The target was a bacterial GIY-YIG domain-containing protein, represented by a sequence that may cover only one of its domains. The binder was a 93-residue helical minibinder. All structures and binding outcomes described here were computed, not measured.

Target sequence: MGVNVTISNLNCYCVPLVEADFKDIAAIYIILCVNSDKSWTVIDVGQSGELGERINNHDRIDCWKRKCLNNNIWVCIYPMPTLKYTKENRLKLESELRSKYHNLCGKR

Starting binder sequence: NFPAEDKALAEKLIKEMEKAVADYKSGKLSKEEYSKALKAKAKILLALVEKRPSPEFQNMANQIRLFLYSFENDSLKEAQAFFNSLRKFFRSQ

Folding the sequences together gives this model.
């Protein structure tokens, strides 16, 4: 159960991090810090071929907490099933999205 | 452009949600009645906003969707912060 949110013209499915229980699908993920007035900022963008495993043991969680002091962190996914999209497609989209935002977690 | 009648309806709905907060604080509404009132009114606001393709309206639609998902877990102060954001948005239209 979650929320459909459009981020950079992508229709994403979003849930609070504490409620996240994703299957291991191939996807772009976008991490949001959601404010009390329901405005939000993007604090990270990544990709994974196995999303559930990636989110459950993500090495950037400490960075997300530092960039979101209210701790209202959300995970948004944009599915890119491997029947339709290559890993190169996901990497290219990840790179394009990361270039649109400032002060993201992770290198680049 | 956003029609004046839709703007007036949106401003009315915001006032009604603020009244529901006041009535809940005072004990005139149960938590269930409060939640039902906010949910119903926010759904109407979403319907007014989500039809419009502009980035500003799409972003406000996203904020309303986030509110609908999480508002029962929000403090009344957090709910008022959202109402203030709605009011600012519609005043600018």
């Amino acid at each position: 159960m979650g929320v459909n949110v459009t981020i950079s013209n992508l229709n994403c499915y979003c849930v609070p991090l504490v409620e996240a229980d994703f299957k291991d699908i191939a996807a772009i993920y976008i991490i949001l810090c959601v404010n009390s007035d329901k405005s939000w900022t993007v604090i990270d963008v990544g990709q994974s071929g196995e999303l559930g495993e990636r989110i459950n043991n993500h090495d950037r969680i400490d960075c997300w907490k530092r960039k979101c002091l209210n701790n209202n962190i959300w995970v948004c996914i944009y599915p890119m099933p491997t029947l339709k999209y290559t890993k190169e497609n996901r990497l290219k989209l990840e790179s394009e999205l990361r270039s649109k935002y400032h002060n993201l977690c992770g290198k680049r | 452009n956003f029609p004046a009648e839709d703007k007036a309806l949106a401003e009315k709905l915001i006032k009604e949600m603020e009244k529901a907060v006041a009535d809940y604080k005072s004990g005139k509404l149960s938590k269930e009645e409060y939640s039902k009132a906010l949910k119903a009114k926010a759904k109407i606001l979403l319907a007014l906003v989500e039809k419009r393709p502009s980035p500003e309206f799409q972003n406000m639609a996203n904020q309303i969707r986030l509110f609908l998902y999480s508002f029962e877990n929000d403090s009344l102060k957090e709910a008022q912060a959202f109402f203030n954001s709605l009011r600012k948005f519609f005043r600018s239209q």

The site comprised the target's N-terminal segment from M1 to T6, the strand–loop–strand stretch from V34 to W40, and the nearby P16, E19 and W74. The binder met it with its third helix, which presented N62, Q63, L66, F67, Y69 and S70, a loop carrying D74, and its fourth helix, which presented E78, A81, F82 and S85. At each step, a script mutated the best design so far, termed the parent sequence, and the variant was compared with that parent.

In the first step, introducing R65L/S85H into the binder lowered its predicted affinity. On the third helix, leucine only grazed target V3 and N4, as arginine had, while on the fourth, histidine lay against target D37 like the serine before it. Binder Q58 and L66 gained contact with target T6 and V34, respectively, but binder Q63 lost its hydrogen bond to the D37 backbone. That loss may have outweighed the added packing, although neither mutation could be singled out.

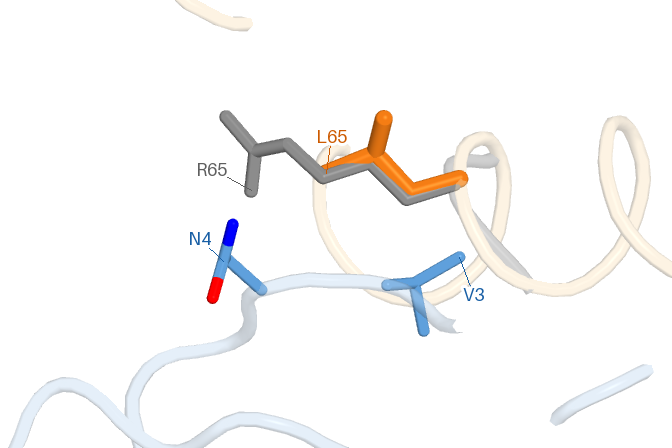
R65L beside target V3 and N4, with the old side chain in gray, the new one in orange and target residues in blue. Each close-up shows one of several predicted models, with close polar atoms joined by dashes; the text follows the consensus of the predictions, so the two can differ.

Predicted binding with F67E worsened sharply, and no reliable complex emerged. The third-helix phenylalanine had rested against target K38. Glutamate might in principle have paired with that lysine, but an acid may have been poorly accommodated so near target D37.

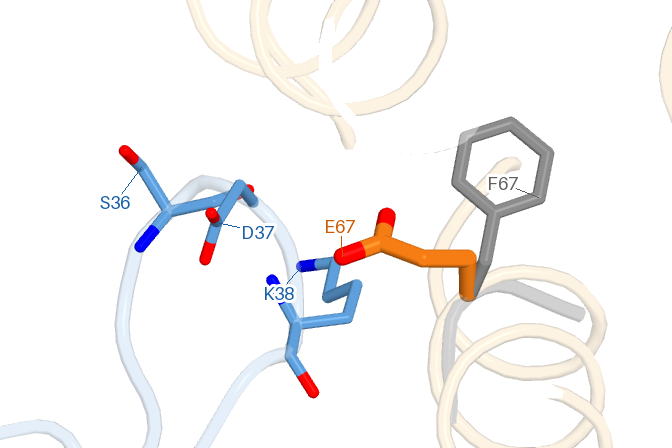
F67E laid onto the parent's pose, with target S36, D37 and K38.

F67A against the parent sequence was roughly a tie in predicted binding. Alanine scarcely reached target K38, and binder S70 lost its hydrogen bond to that lysine. Both the ring and this bond thus seemed dispensable, suggesting that the glutamate's cost came from what it introduced. The parent was kept.

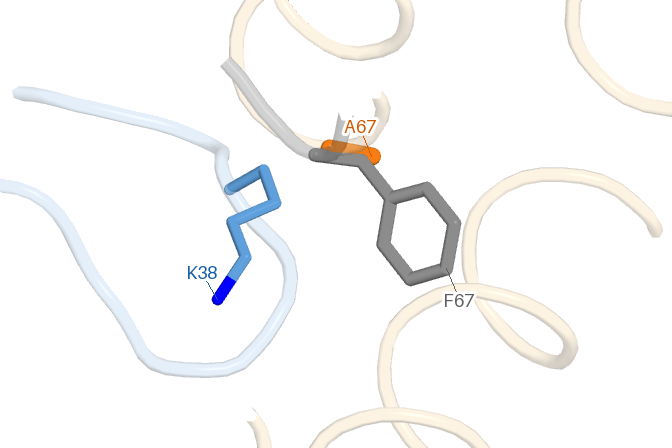
F67A beside target K38.

Introducing N59H/S85A left the expected affinity about the same. Histidine on the third helix packed against target W40, which asparagine had only brushed, and alanine preserved the contact with target D37. The added packing brought no net gain, and the pair was not carried forward.

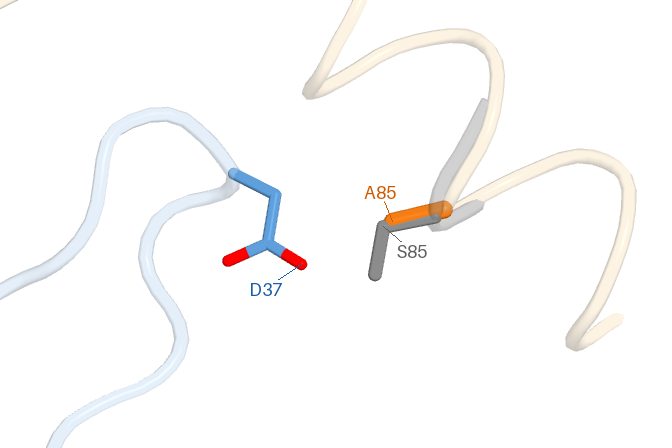
S85A beside target D37.

Modelled binding with D74K/E78H deteriorated greatly, leaving the binder without a dependable placement. Its loop residue D74 had formed a salt bridge with target K38, and E78 had touched target S36. Replacing the bridging acid with a lysine plausibly turned attraction into repulsion, though the histidine may also have contributed.

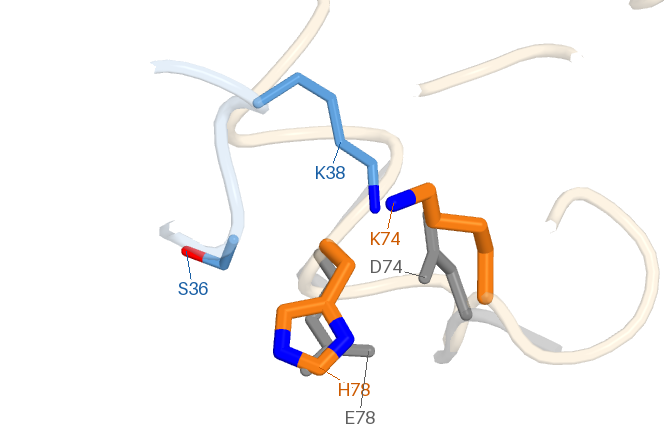
D74K/E78H superimposed on the parent's pose, with target S36 and K38.

When Q63Y/F82A was set against the parent sequence, the predictions strongly favored the parent, and the variant had no convincing pose. Q63 had hydrogen-bonded to the backbone of target D37 and packed against K38 and S39, while binder F82 had covered D37 and K38 from the fourth helix. Changing both probably weakened the hold on this loop from two sides.

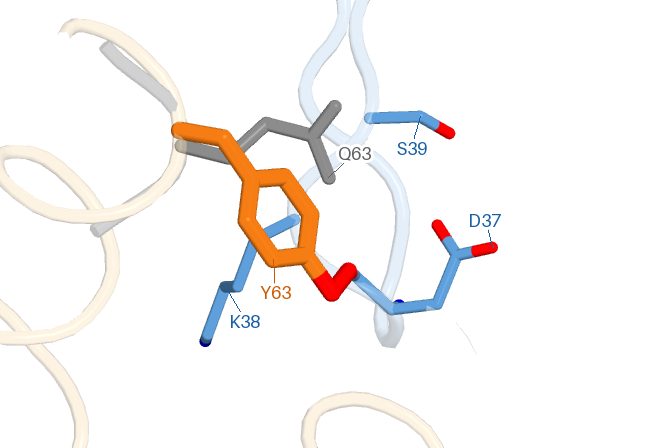
Q63Y beside target D37, K38 and S39.

Introducing F67L/F82H greatly reduced the predicted affinity, and the complex could not be modelled with confidence. Both phenylalanines had lain against target K38, whose long aliphatic stem suits nonpolar neighbors. Since position 67 had tolerated alanine, the smaller, more polar ring at 82 was a reasonable suspect, but a poor fit of the branched leucine could not be excluded.

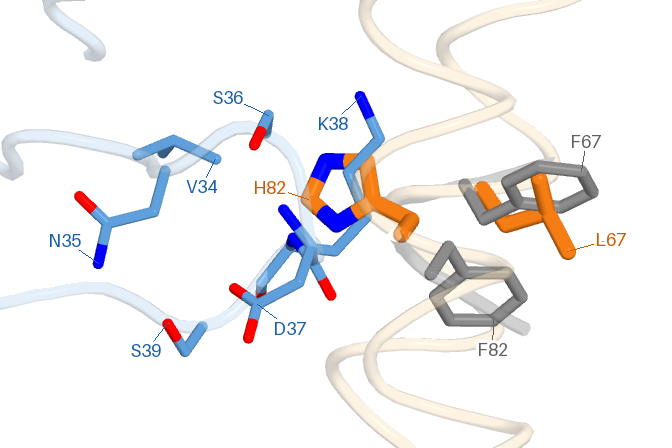
F67L/F82H laid onto the parent's pose, with target residues V34 to S39.

Computed binding with N59V/E78L fell steeply, with no trustworthy pose. Binder N59 had hardly touched target W40, and E78 had packed only against target S36, so the contacts explained little. This was the second variant lacking E78 to fare badly, but both carried another mutation.

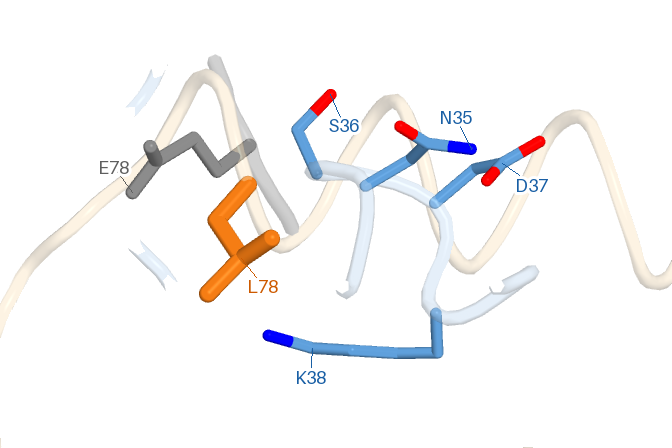
N59V/E78L overlaid on the parent's pose, showing E78L with target residues N35 to K38.

Comparing Q63W with the parent sequence gave the parent the advantage in predicted binding. Tryptophan kept the packing against target K38 and S39 and reached W40, but gave up the hydrogen bond to the D37 backbone. Binder S85 gained a hydrogen bond to D37, while binder A81 lost contact with it. A larger contact surface apparently did not replace a well-placed backbone bond at position 63.

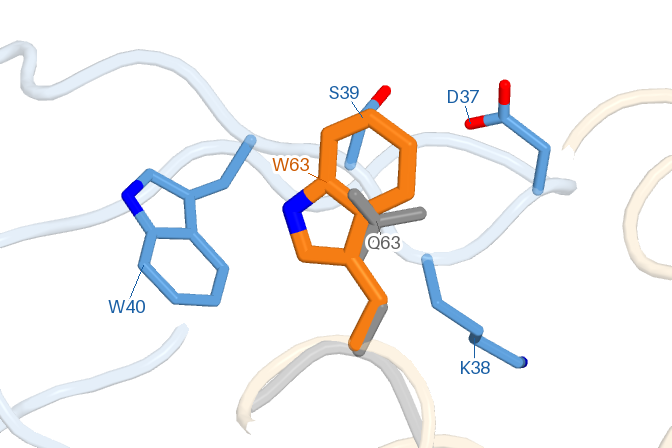
Q63W beside target D37, K38, S39 and W40.

Introducing L66D cut the expected affinity severely and left no credible complex. From the middle of the third helix, leucine had nestled among target V3, K38, W40 and W74. A short, charged side chain in this largely hydrophobic hollow would probably shed water without adequate compensation, even with a lysine nearby.

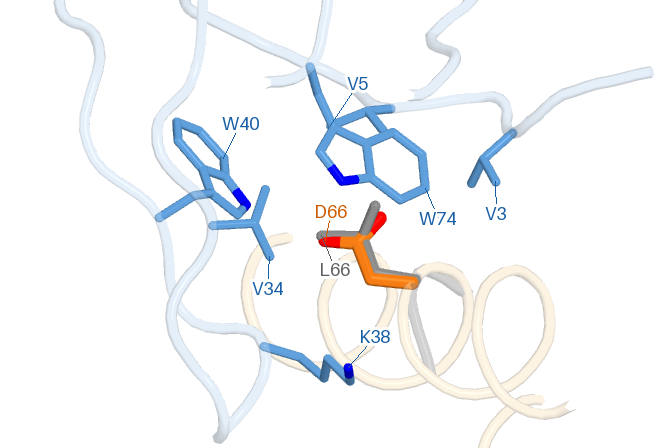
L66D laid onto the parent's pose, with target V3, V5, V34, K38, W40 and W74.

Predicted binding with F67R/A81V was far poorer, and the binder's position became uncertain. Arginine placed a positive charge where phenylalanine had touched target K38, and valine added bulk where alanine had sat against target S36 and D37. Repulsion, crowding or both could have been responsible.

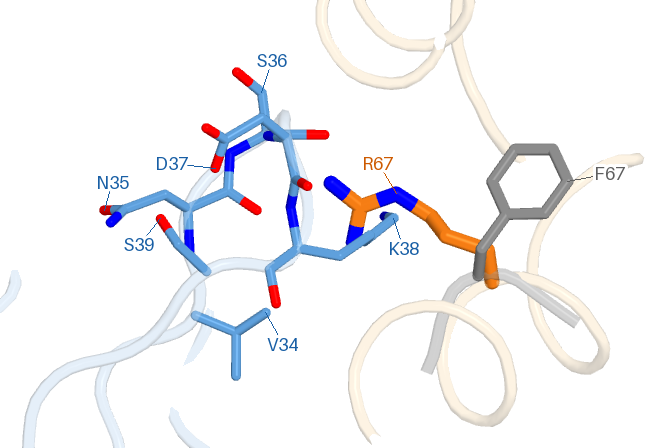
F67R/A81V superimposed on the parent's pose, showing F67R with target residues V34 to S39.

Between R65M and the parent sequence, the computed advantage lay heavily with the parent, and the variant yielded no reliable pose. Arginine had made only glancing contact with target V3 and N4, too little to explain such a loss. Methionine, like the earlier leucine, removed a charged, hydrogen-bonding tip, which may have mattered here.

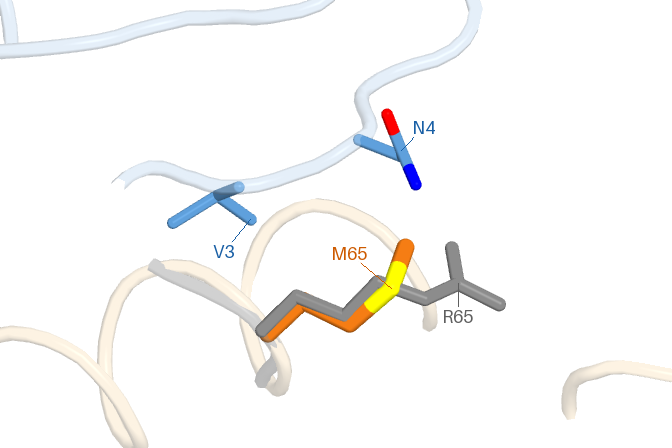
R65M beside target V3 and N4.

Introducing R65K raised the predicted affinity. Lysine packed against target V3 and hydrogen-bonded to the backbone of N4, while binder L66 gained contact with target V34. Its slender chain and compact amine seemed to fit the strand better than arginine's broad tip, and offered a donor that the leucine and methionine side chains lacked. This variant became the parent sequence.

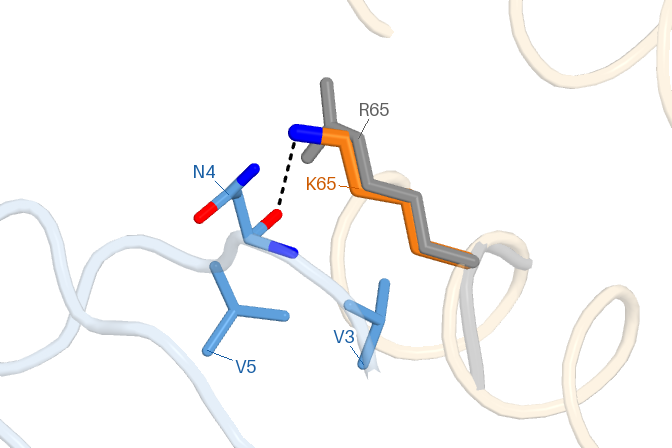
R65K beside target V3, N4 and V5.

Modelled binding with F67D worsened. Aspartate maintained contact with target K38 and added a salt bridge to it, while binder S70 lost its hydrogen bond to the lysine. That bond had also vanished with alanine at no evident cost, so the acid itself was the likelier liability, as with glutamate. Target K38 already had a partner in binder D74, and a second may have offered little.

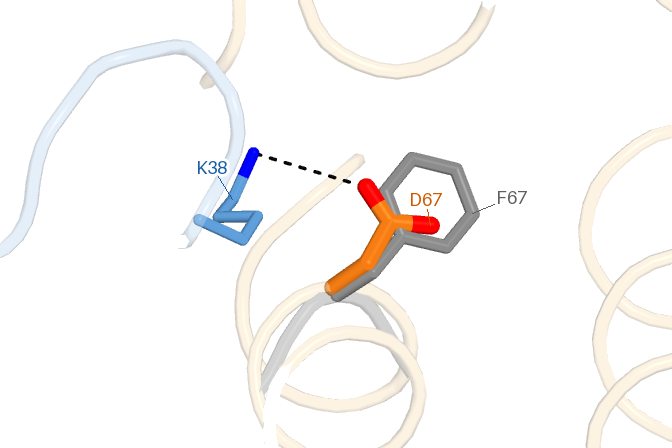
F67D beside target K38.

Y69E against the parent sequence gave the parent a large predicted advantage. The third-helix tyrosine had packed against target M1, G2, P16, E19 and W74 and hydrogen-bonded to E19. Glutamate touched only M1, G2 and V3, with a hydrogen bond to the G2 backbone. Binder K65 also lost its bond to target N4, and binder L66 its contact with V34. The ring and hydroxyl appeared to anchor this end of the site, where an acid could instead repel target E19.

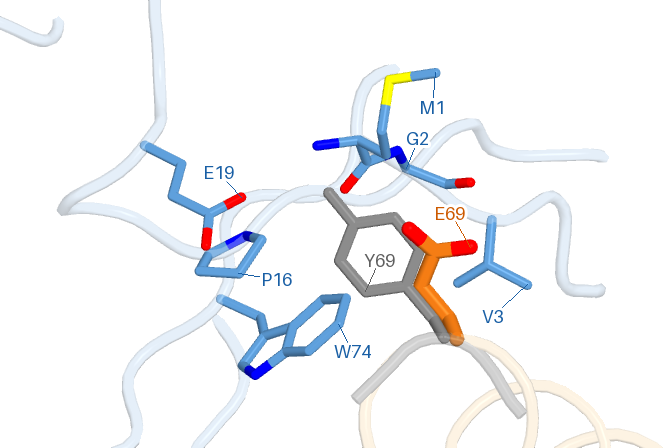
Y69E with target M1, G2, V3, P16, E19 and W74.

Introducing Q63R/L66I increased the expected affinity. Arginine retained the hydrogen bond to the target D37 backbone, added a salt bridge with D37, and extended its packing from K38 and S39 to W40. Isoleucine stayed against target K38, W40 and W74 but lost V34, and binder A81 lost contact with D37. The contacts pointed toward the arginine, which gained reach without giving up the backbone bond as tryptophan had, but neither mutation was tested alone. Both entered the parent sequence.

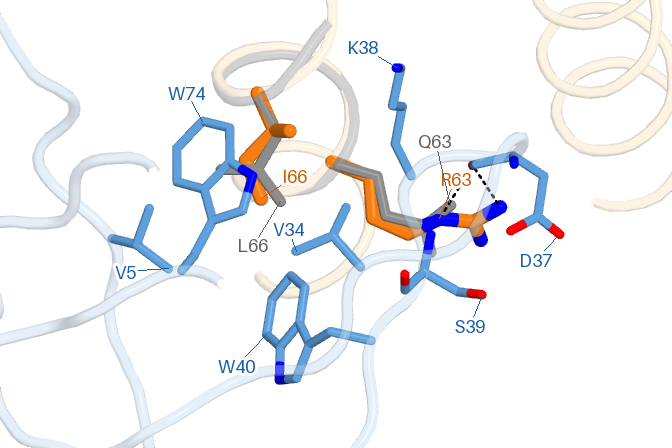
Q63R/L66I with target V5, V34, D37, K38, S39, W40 and W74.

Computed binding with I66H declined drastically, and no dependable complex remained. Isoleucine had filled the space beside target K38, W40 and W74. Histidine's flat, polar ring presumably suited it poorly, consistent with the aspartate result and a preference for aliphatic side chains.

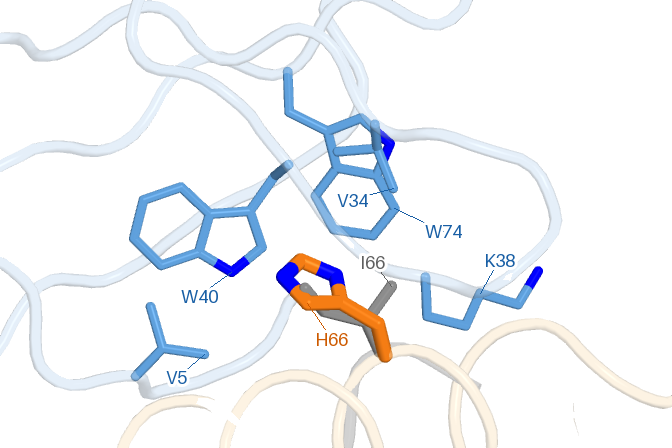
I66H with target V5, V34, K38, W40 and W74.

S75T/A79H and the parent sequence were about level in predicted binding. Neither position, in the binder's loop and fourth helix respectively, made steady contact with the target before or after mutation. Binder Q58 gained contact with target T6 without evident benefit, and the parent was retained.

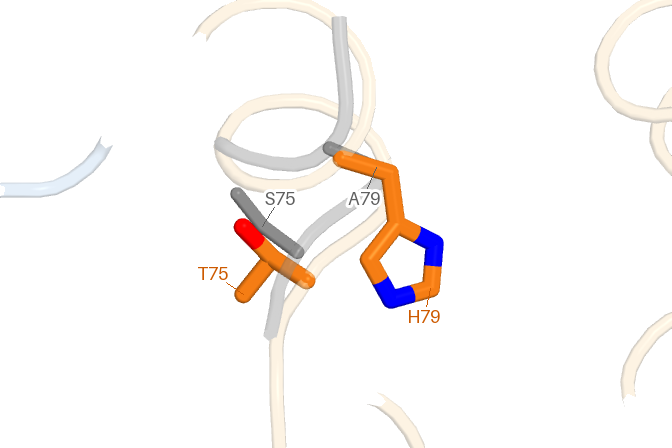
S75T/A79H, with no target residue close enough to be drawn.

Introducing N62K/S70K lowered the predicted affinity greatly, leaving no convincing pose. On the third helix, N62 had packed against target V5 and W40 and hydrogen-bonded to the T6 backbone, while S70 had hydrogen-bonded to target K38. A long lysine may have been unable to reproduce the asparagine's close fit, and the other placed like charges together. Their effects could not be separated.

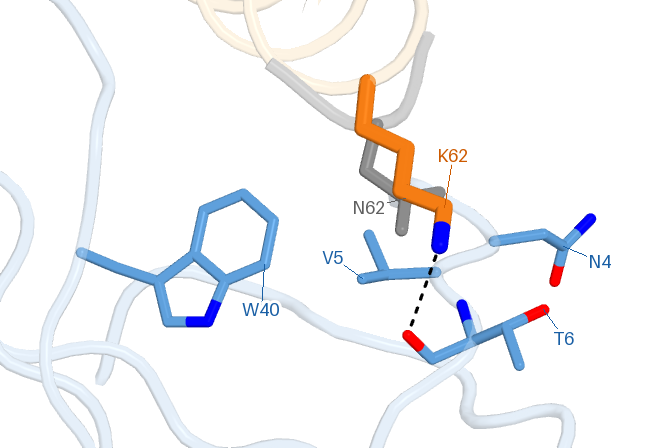
N62K beside target N4, V5, T6 and W40.

The best design overall carried Q63R/R65K/L66I. Its predicted binding was far better than that of the starting design, and its interface was modelled with confidence.

Final binder sequence: NFPAEDKALAEKLIKEMEKAVADYKSGKLSKEEYSKALKAKAKILLALVEKRPSPEFQNMANRIKIFLYSFENDSLKEAQAFFNSLRKFFRSQ

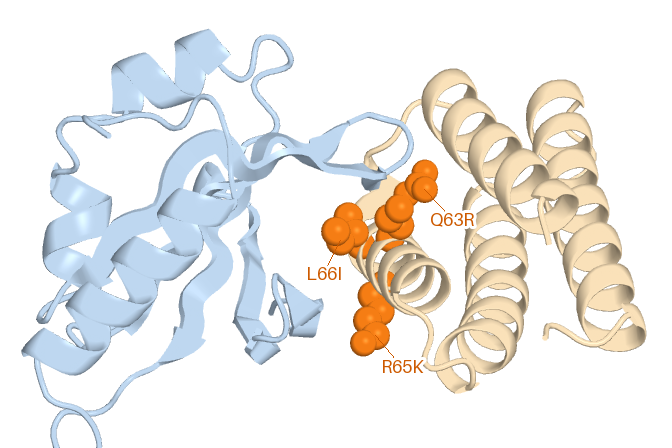
The final complex, with the target in pale blue, the binder in pale orange and side chains that differ from the start as orange spheres.

Taken together, the predictions favored a binder whose third helix supplied a nonpolar core flanked by well-placed hydrogen bonds. Position 66 called for leucine or isoleucine against target W40 and W74, and position 69 for a tyrosine spanning target M1, P16 and W74 while bonding to E19. Lysine was preferred at 65, where it reached the target N4 backbone. Position 63 appeared to need a flexible donor for the target D37 backbone, with arginine, tested only alongside L66I, adding a complementary charge. The predictions also supported keeping binder N62 against the target T6 backbone, and S70, D74, E78 and F82 around target S36 to K38, although these were mutated only in pairs.

The predictions disfavored polar or charged residues at 66, acids at 67 and 69, nonpolar replacements at 65 and large aromatics at 63. Variants that brought positive charge near target K38 also fared poorly, though always with a second mutation. Alanine at 67 and the pairs N59H/S85A and S75T/A79H were tolerated without gain. Additional packing or a new salt bridge did not by itself ensure better predicted binding, and the variants that improved on their parent kept the nonpolar core while adding or preserving hydrogen bonds to the target's backbone.